# Reading a Binding Site Through Single Changes: A Minibinder Tutorial

The target is a DUF6933 domain-containing protein from Oscillibacter; the sequence shown may be one domain of it. The binder is an 80-residue minibinder. Every structure here is a computer model, and every shift in binding is a forecast, not a laboratory result.

Target sequence: MAMEFGYTIPLQRHLKMRTPSSAKAAVPFFCWDIHLLTIQKRKAALVMNCGSRYSILLYGMEATDWKRLPDMIQSEIRSAILREGLSEFEATRYFTLSGPLRISRPHGPESVSGLNWVIRLLLQQFSLLDDSRLSQLQIAHIMNDEIYHAAELSMRGSPREFFLMGFRCL

Starting binder: GDDDDDSGRFAVDAFDVDITDDGILTLTVYFYSAKDGEETELDSVTLTVSIKGATPSEIVKLIVNLEQEAIAEFRRRRRR

Co-folded model of the target and the binder:
């Protein structure tokens, strides 16, 4: 079992990294695709759970943030879990069960379709970006409540609902 | 022989998006082939539009239109 961060091409180019290997982890709940956007001259990292489309948005990323990106994303995921009302125990269990971190390419066509879906939601509301804060809780709240059809689950629901459902199945 | 680029043997990857202070949106669409379980980058198309004064719903329509234009341009490039 591994936690996998899939880096999209814009992010790979920004980090000046060599192409990572293909995605291999079988459990989407522990996989996240990470995407770079530039909005009004500021770099943003969009962090999307592959199993649920649950998203975290970091806006105004600076050089020191990019150097610590994997650790920063893990910290932001933990904070998001706690903000959803889950306990410290549940958050720690998530990271223990996910396993060691691996960087890969994005997690396939369904996940990329999810990223583009979330990007459209973000761009609808980009005027709500708060340039005084890194974590964009207001926009993320809107994105995480948008209803979609999750084909693998044969269900309609929001990214927040599907993400929380993943914890109940641990 | 002919390049069979009209077959739909490509996938669109995540958009690269840039929005300037003046409301200029630049969209880059990446095109990949996922043949034999491997992803190979085929091309990318970059298009630009002004979203100044646009409502949220107008912005979504503009992005959808740009994606469609990028796909059309990619297909034209492959038909040479």
């Amino acid at each position: 079992m591994a936690m996998e961060f899939g880096y999209t091409i814009p992010l790979q180019r920004h980090l000046k990294m060599r192409t990572p290997s293909s995605a291999k982890a079988a459990v989407p709940f522990f996989c996240w695709d990470i995407h770079l956007l530039t909005i009004q001259k500021r770099k943003a990292a969009l962090v999307m759970n592959c199993g649920s489309r649950y998203s975290i948005l970091l806006y105004g990323m600076e050089a020191t943030d990019w150097k610590r990106l994997p650790d920063m994303i893990q910290s932001e995921i933990r904070s998001a879990i706690l903000r959803e009302g889950l306990s410290e125990f549940e958050a720690t269990r998530y990271f223990t069960l996910s396993g060691p971190l691996r960087i890969s390419r994005p997690h396939g066509p369904e996940s990329v379709s999810g990223l583009n879906w979330v990007i459209r939601l973000l761009l609808q509301q980009f005027s709500l970006l708060d340039d005084s804060r890194l974590s964009q809780l207001q926009i993320a709240h809107i994105m995480n409540d948008e209803i979609y059809h999750a084909a693998e689950l044969s269900m309609r629901g929001s990214p927040r609902e599907f993400f929380l459902m993943g914890f109940r199945c641990l | 022989g002919d390049d069979d680029d009209d077959s739909g043997r490509f996938a669109v990857d995540a958009f690269d998006v840039d929005i300037t202070d003046d409301g200029i949106l630049t969209l880059t669409v990446y095109f990949y082939s996922a043949k034999d379980g491997e992803e190979t980058e085929l091309d990318s198309v970059t298009l630009t539009v002004s979203i100044k004064g646009a409502t949220p719903s107008e912005i979504v329509k503009l992005i959808v239109n740009l994606e469609q234009e990028a796909i059309a341009e990619f297909r034209r490039r492959r038909r040479r």

The site on the target combines a greasy surface with a charged rim. Helices supply I9, P10, I119, L123 and F126, and a strand supplies H35, L36, L37, T38 and I39. Around them sit the basic residues R13, K41, R105 and R120.

The starting binder lays its strand 1 (residues 16 to 19) alongside the target's strand, with backbone hydrogen bonds to T38 and Q40. The loop before it, residues 13 to 15, reaches H35 and N116, while the binder's helix 1 lies near L123 and Q124. This binder is the first reference. Each round changes the current reference, and a mutation is carried forward only if it ranks higher.

## The outer strands

Q: Round 1 makes A34E, on the binder's strand 2. A small, neutral side chain becomes a longer, negatively charged one. Does that matter?

A: The mutant ranks level with the reference, which stays. Neither A34 nor E34 has a steady contact with the target, so the new charge probably has little to act on. Nearby, the binder's Y30 loses its contact with the target's I9, without a visible effect on the ranking.

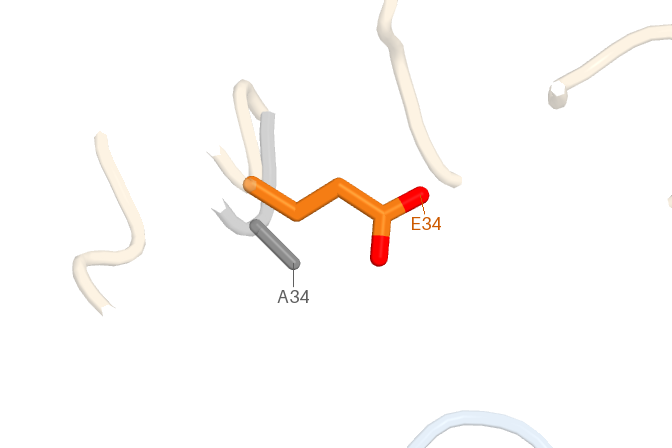
A34E on the binder, old side chain gray and new one orange; no target residue (blue in these views) is close enough to be drawn. Throughout, dashed lines are the polar contacts of just the one model drawn; the description keeps to bonds found in a majority of the models.

Q: Round 2 makes E39Q, on strand 3. The shape is nearly kept, but the charge goes. What follows?

A: No real difference by the score, and the reference is unchanged. E39 only grazes the target's R105, whereas Q39 rests against both I9 and R105. The acid has no salt bridge in the reference model, so losing its charge may cost little.

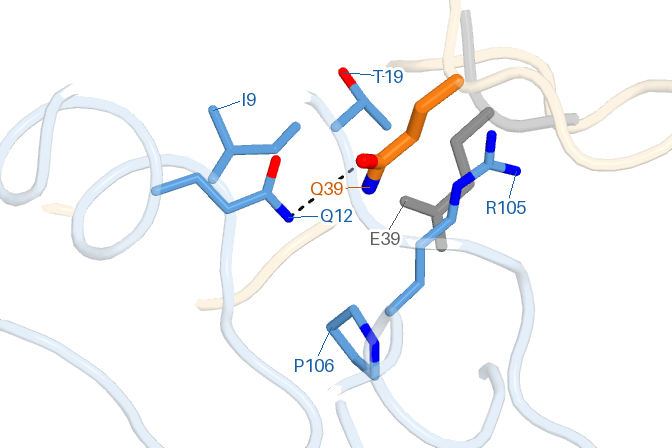
E39Q, with the old binder laid onto the new pose, near the target's I9, Q12, T19, R105 and P106.

## The loop before strand 1

Q: Round 3 moves to the loop with F15E, trading a large aromatic side chain for a charged one. How does the mutant compare?

A: It underperforms in silico, so F15 remains. The backbone at 15 still hydrogen-bonds to the target's H35 and N116, but the side chain keeps only N116 and loses R120. Elsewhere the binder's A14 touches T8 and E39 forms a salt bridge with R105, yet the ranking still falls. A charged group is probably a poor stand-in for a bulky nonpolar one here.

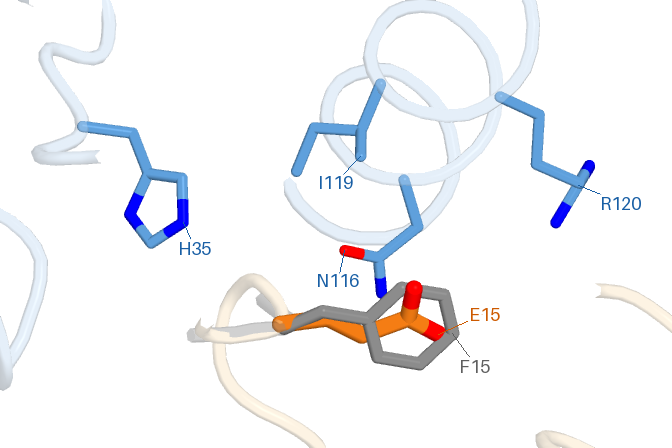
F15E beside the target's H35, N116, I119 and R120.

Q: Round 4 pairs F15I in the loop with E67K on helix 1. One mutation keeps a nonpolar side chain, and the other reverses a charge. What does the pair do?

A: The double mutant is expected to be a weaker binder, and the reference holds. In that reference, F15 touches the target's N116 and R120, and E67 forms a salt bridge with R120. Neither new side chain is placed reliably in the model. Lysine shares arginine's positive charge, so E67K may contribute to the drop, but the pair cannot be separated.

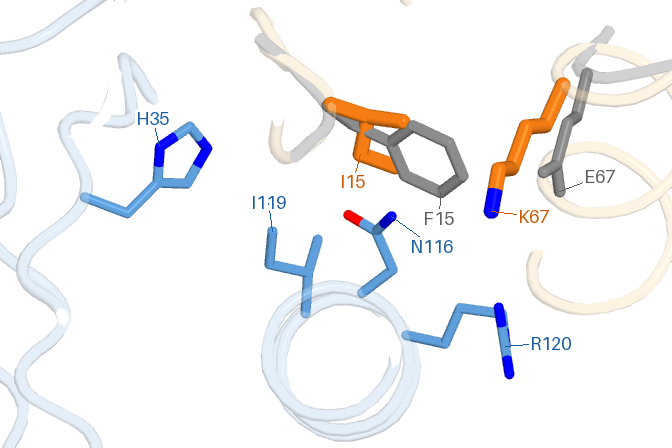
F15I and E67K, with the target's H35, N116, I119 and R120.

Q: Round 5 makes D13E, earlier in the same loop. The charge stays and the side chain grows slightly. Any consequence?

A: The two designs are about equal by the score, and D13 stays. The backbone hydrogen bond to the target's N116 survives, E13 adds contact with I9, and the binder's E39 gains a salt bridge with R105. These extras bring no predicted gain, and the contacts do not say why.

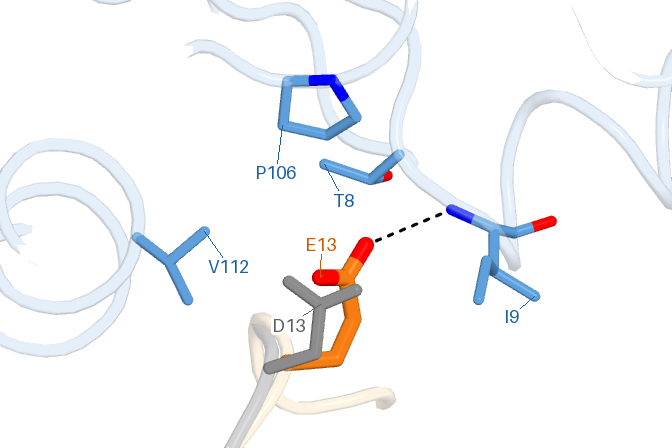
D13E near the target's T8, I9, P106 and V112.

## Strand 1 and its neighbor

Q: Round 6 makes I19N, at the end of strand 1, replacing a greasy side chain with a polar one. What happens?

A: The mutant ranks lower and is dropped. I19 sits against the target's I39 and F126, while its backbone hydrogen-bonds to T38 and Q40. N19 has no dependable position in the model. A polar side chain likely suits these nonpolar neighbors poorly.

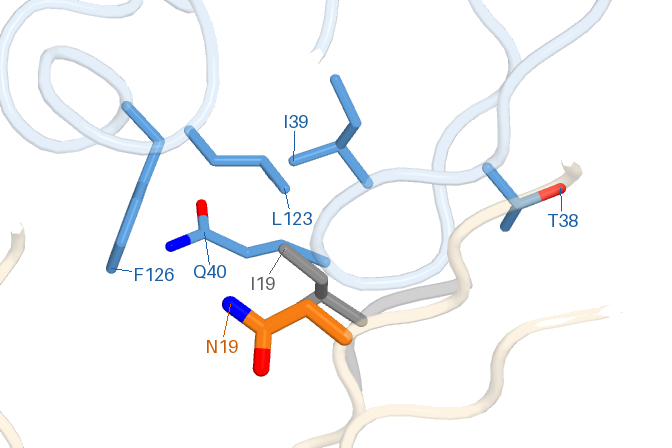
I19N near the target's T38, I39, Q40, L123 and F126.

Q: Round 7 makes D18H, one position earlier. An acid becomes an aromatic, more weakly charged ring. Is there a change?

A: Hardly any: the mutant and the reference rank alike, so D18 stays. Both side chains lie against the target's T38. The acid has no charged partner there, which may be why swapping it costs little.

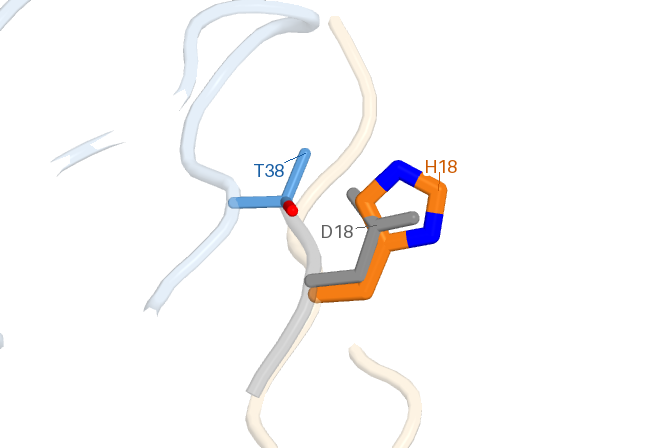
D18H beside the target's T38.

Q: Round 8 makes E41R, on strand 3, turning a negative charge positive. How does the design fare?

A: It holds its place without improving, and E41 is retained. E41 forms a salt bridge with the target's R13, while R41 puts a like charge close to that arginine. That should be unfavorable, yet the ranking does not show it, and the contacts offer no explanation.

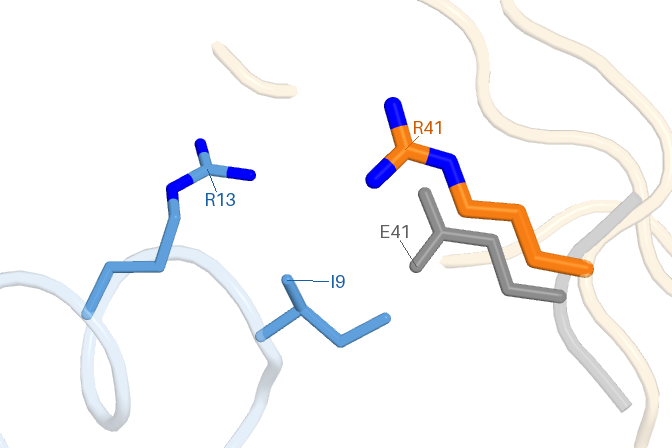
E41R with the target's I9 and R13.

Q: Round 9 returns to strand 1 with I19T. Threonine is smaller and more polar than isoleucine. Is it accepted?

A: The threonine version is inferior by the score, leaving I19 in place. I19 touches the target's I39 and F126. T19 loses both, as well as the backbone hydrogen bond to T38, though it keeps the one to Q40 and adds a side-chain hydrogen bond to Q40's backbone. The added polarity probably does not repay the lost nonpolar contact.

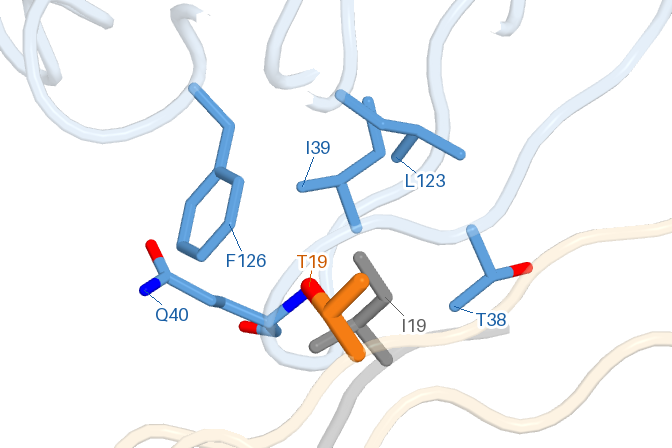
I19T near the target's T38, I39, Q40, L123 and F126.

## Helix 1 and the loop

Q: Round 10 makes V60D, on helix 1, putting an acid where a nonpolar side chain was. What is the effect?

A: The mutant outperforms the reference in silico and becomes the new reference. V60 only touches the target's Q124. D60 keeps that contact, adds a hydrogen bond to Q124 and forms a salt bridge with R120. The binder's E67 gives up its own salt bridge with R120. An acid plausibly suits this spot because a basic residue is within reach.

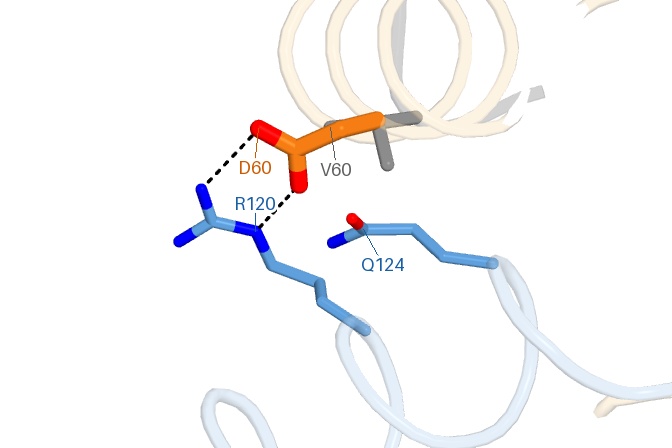
V60D with the target's R120 and Q124.

Q: Round 11 makes F15A, cutting the loop's large aromatic side chain down to a methyl group. How much does that matter?

A: A great deal: the mutant ranks far lower, and F15 stays. The backbone hydrogen bonds to the target's H35 and N116 persist, but the side-chain contacts with N116 and I119 vanish. Lost nonpolar bulk is the likely reason.

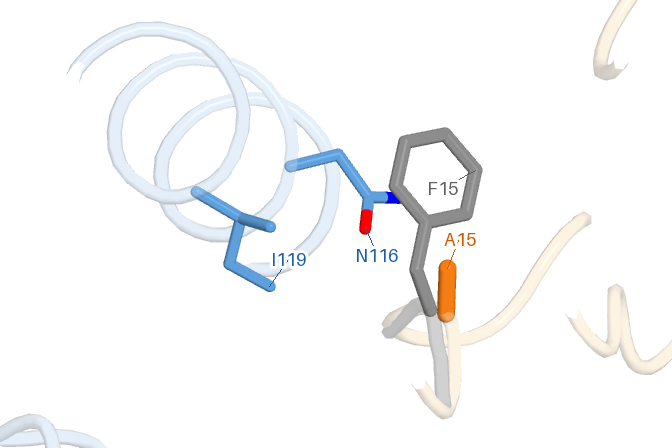
F15A near the target's N116 and I119.

Q: Round 12 makes F15P at the same position. Proline is nonpolar, but smaller than phenylalanine and rigid. Does it serve?

A: It is expected to be a weaker binder, and the reference keeps F15. The backbone hydrogen bond to the target's H35 remains, while the one to N116 and the side-chain contacts with N116 and I119 are gone. The binder's V64 newly touches R120. Proline's smaller size probably contributes.

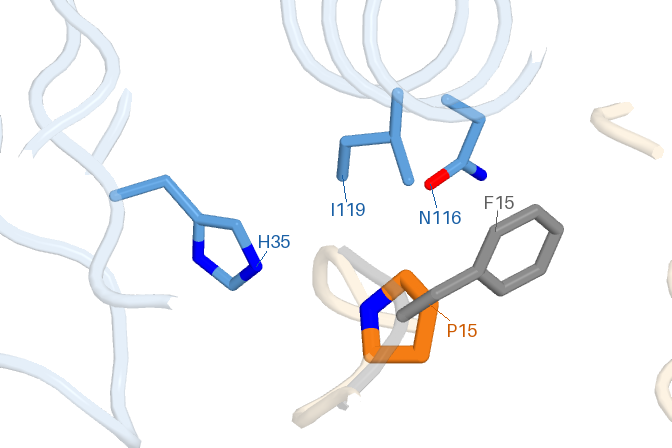
F15P near the target's H35, N116 and I119.

## Strand 2 and the ends of strand 1

Q: Round 13 makes Y30I, on strand 2. An aromatic side chain with a hydroxyl gives way to a purely nonpolar one. Which ranks higher?

A: The isoleucine version is superior by the score and is carried forward as the reference. In the design it replaces, Y30 makes only slight contact with the target's R13. I30 instead rests against I9 and P10, a likely better match of nonpolar to nonpolar.

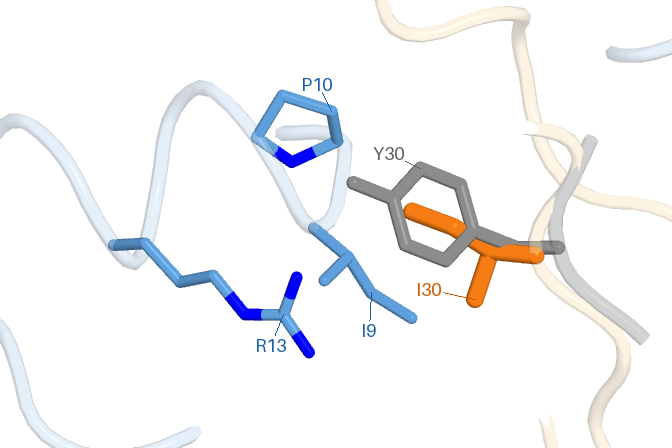
Y30I beside the target's I9, P10 and R13.

Q: Round 14 combines F15A, before strand 1, with D21L, in the loop after it. Bulk goes at one site and a negative charge at the other. What results?

A: The pair falls far below the reference and is not kept. A15 again loses the contacts with the target's N116 and I119. D21 gives up its salt bridge with K41, and L21 touches Q40 instead. The binder's D13 also loses its backbone hydrogen bond to N116, though E67 regains a salt bridge with R120. F15A alone is already predicted to be very costly, so the share due to D21L is unknown.

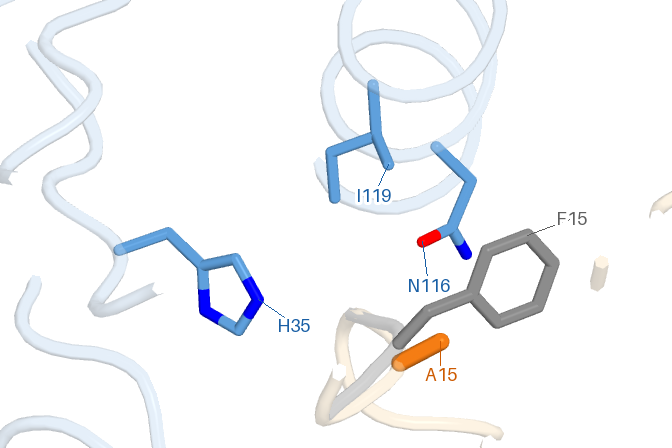
F15A, from the round that also carries D21L, near the target's H35, N116 and I119.

Q: Round 15 tries A34E again, now with D60 and I30 in the background. Does the new setting alter the answer?

A: The mutant again ranks level, and A34 stays. A34 has no steady contact, and E34 just brushes the target's S22 and R105. Such slight contact probably adds little, even with a basic residue nearby.

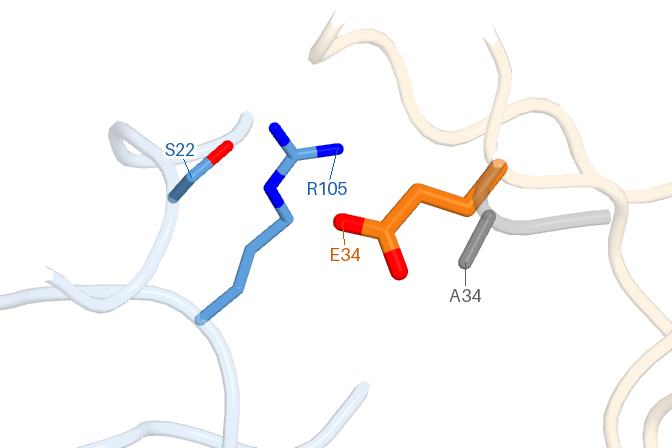
A34E near the target's S22 and R105.

## Strand 1 and residue 15

Q: Round 16 makes V17Q, in strand 1, replacing a compact nonpolar side chain with a longer polar one. How is it ranked?

A: Far lower, so V17 is kept. Q17 still touches the target's L37 and L123, and its backbone still hydrogen-bonds to T38. The binder's D21 loses its salt bridge with K41, and I59 shifts from L123 to Q124. A polar group against two leucines is the likeliest problem.

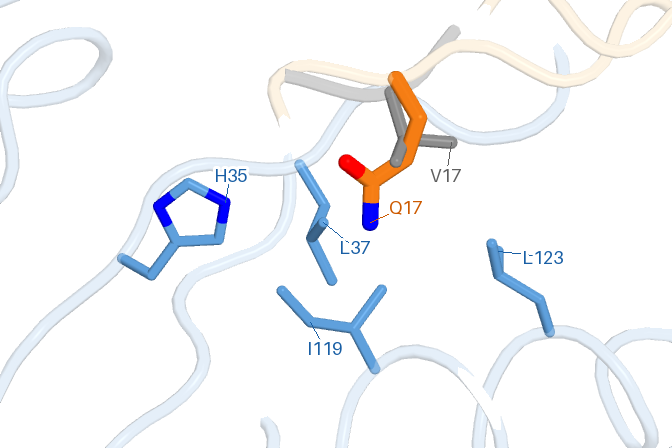
V17Q near the target's H35, L37, I119 and L123.

Q: Round 17 pairs F15I with I19V. Both positions stay nonpolar, but each side chain gets smaller. Where does the pair land?

A: It ranks higher and becomes the reference. I15 keeps all of F15's contacts: backbone hydrogen bonds to the target's H35 and N116, and side-chain contact with N116 and I119. V19 keeps its backbone bonds to T38 and Q40 and its contact with F126, but loses I39 and L123. The binder's V17 now reaches I119. Keeping both sites nonpolar may help, but the gain cannot be divided between the two mutations.

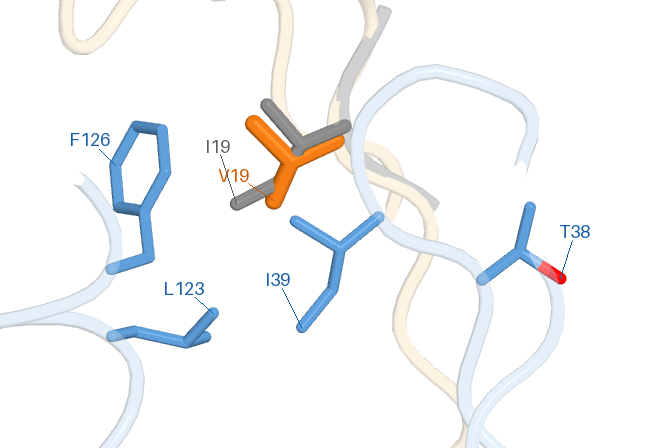
I19V, from the round that also carries F15I, near the target's T38, I39, L123 and F126.

## The final interface

The best design overall is the one from round 17. It carries F15I, I19V, Y30I and V60D, and is expected to be a far stronger binder than the starting design.

Final binder: GDDDDDSGRFAVDAIDVDVTDDGILTLTVIFYSAKDGEETELDSVTLTVSIKGATPSEIDKLIVNLEQEAIAEFRRRRRR

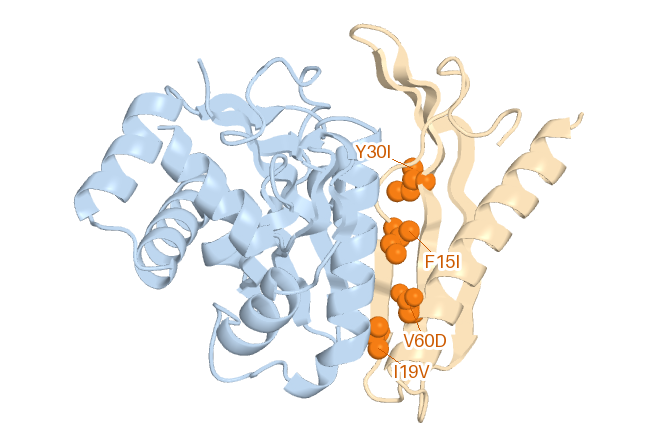
The whole final complex, target pale blue and binder pale orange, with the side chains that differ from the start as orange spheres.

## What this target wants from a binder

The predictions favor a nonpolar center. Position 15 needs a bulky nonpolar side chain near the target's N116 and I119: alanine, glutamate and proline all rank lower. Isoleucine does well beside I19V but was in a losing pair with E67K, so its own effect is unsettled.

At position 17, the predictions favor valine over glutamine near L37 and L123. Position 19 also favors a nonpolar side chain, by F126; asparagine and threonine rank lower, while valine was tried only alongside F15I. At position 30, isoleucine is preferred to tyrosine, against I9 and P10.

Charge helps most clearly at position 60, where aspartate meets R120 and Q124. Other acids of the final binder also pair with basic target residues: D21 with K41, E39 with R105, and E41 with R13. Still, E39Q and E41R ranked level, so a modelled salt bridge is no guarantee of a gain. Positions 13, 18 and 34 also tolerated the changes tried.

The main things to avoid, by these predictions, are polar side chains at 17 and 19 and lost bulk or added charge at 15. E67K and D21L appeared only in losing pairs, so their separate effects remain open.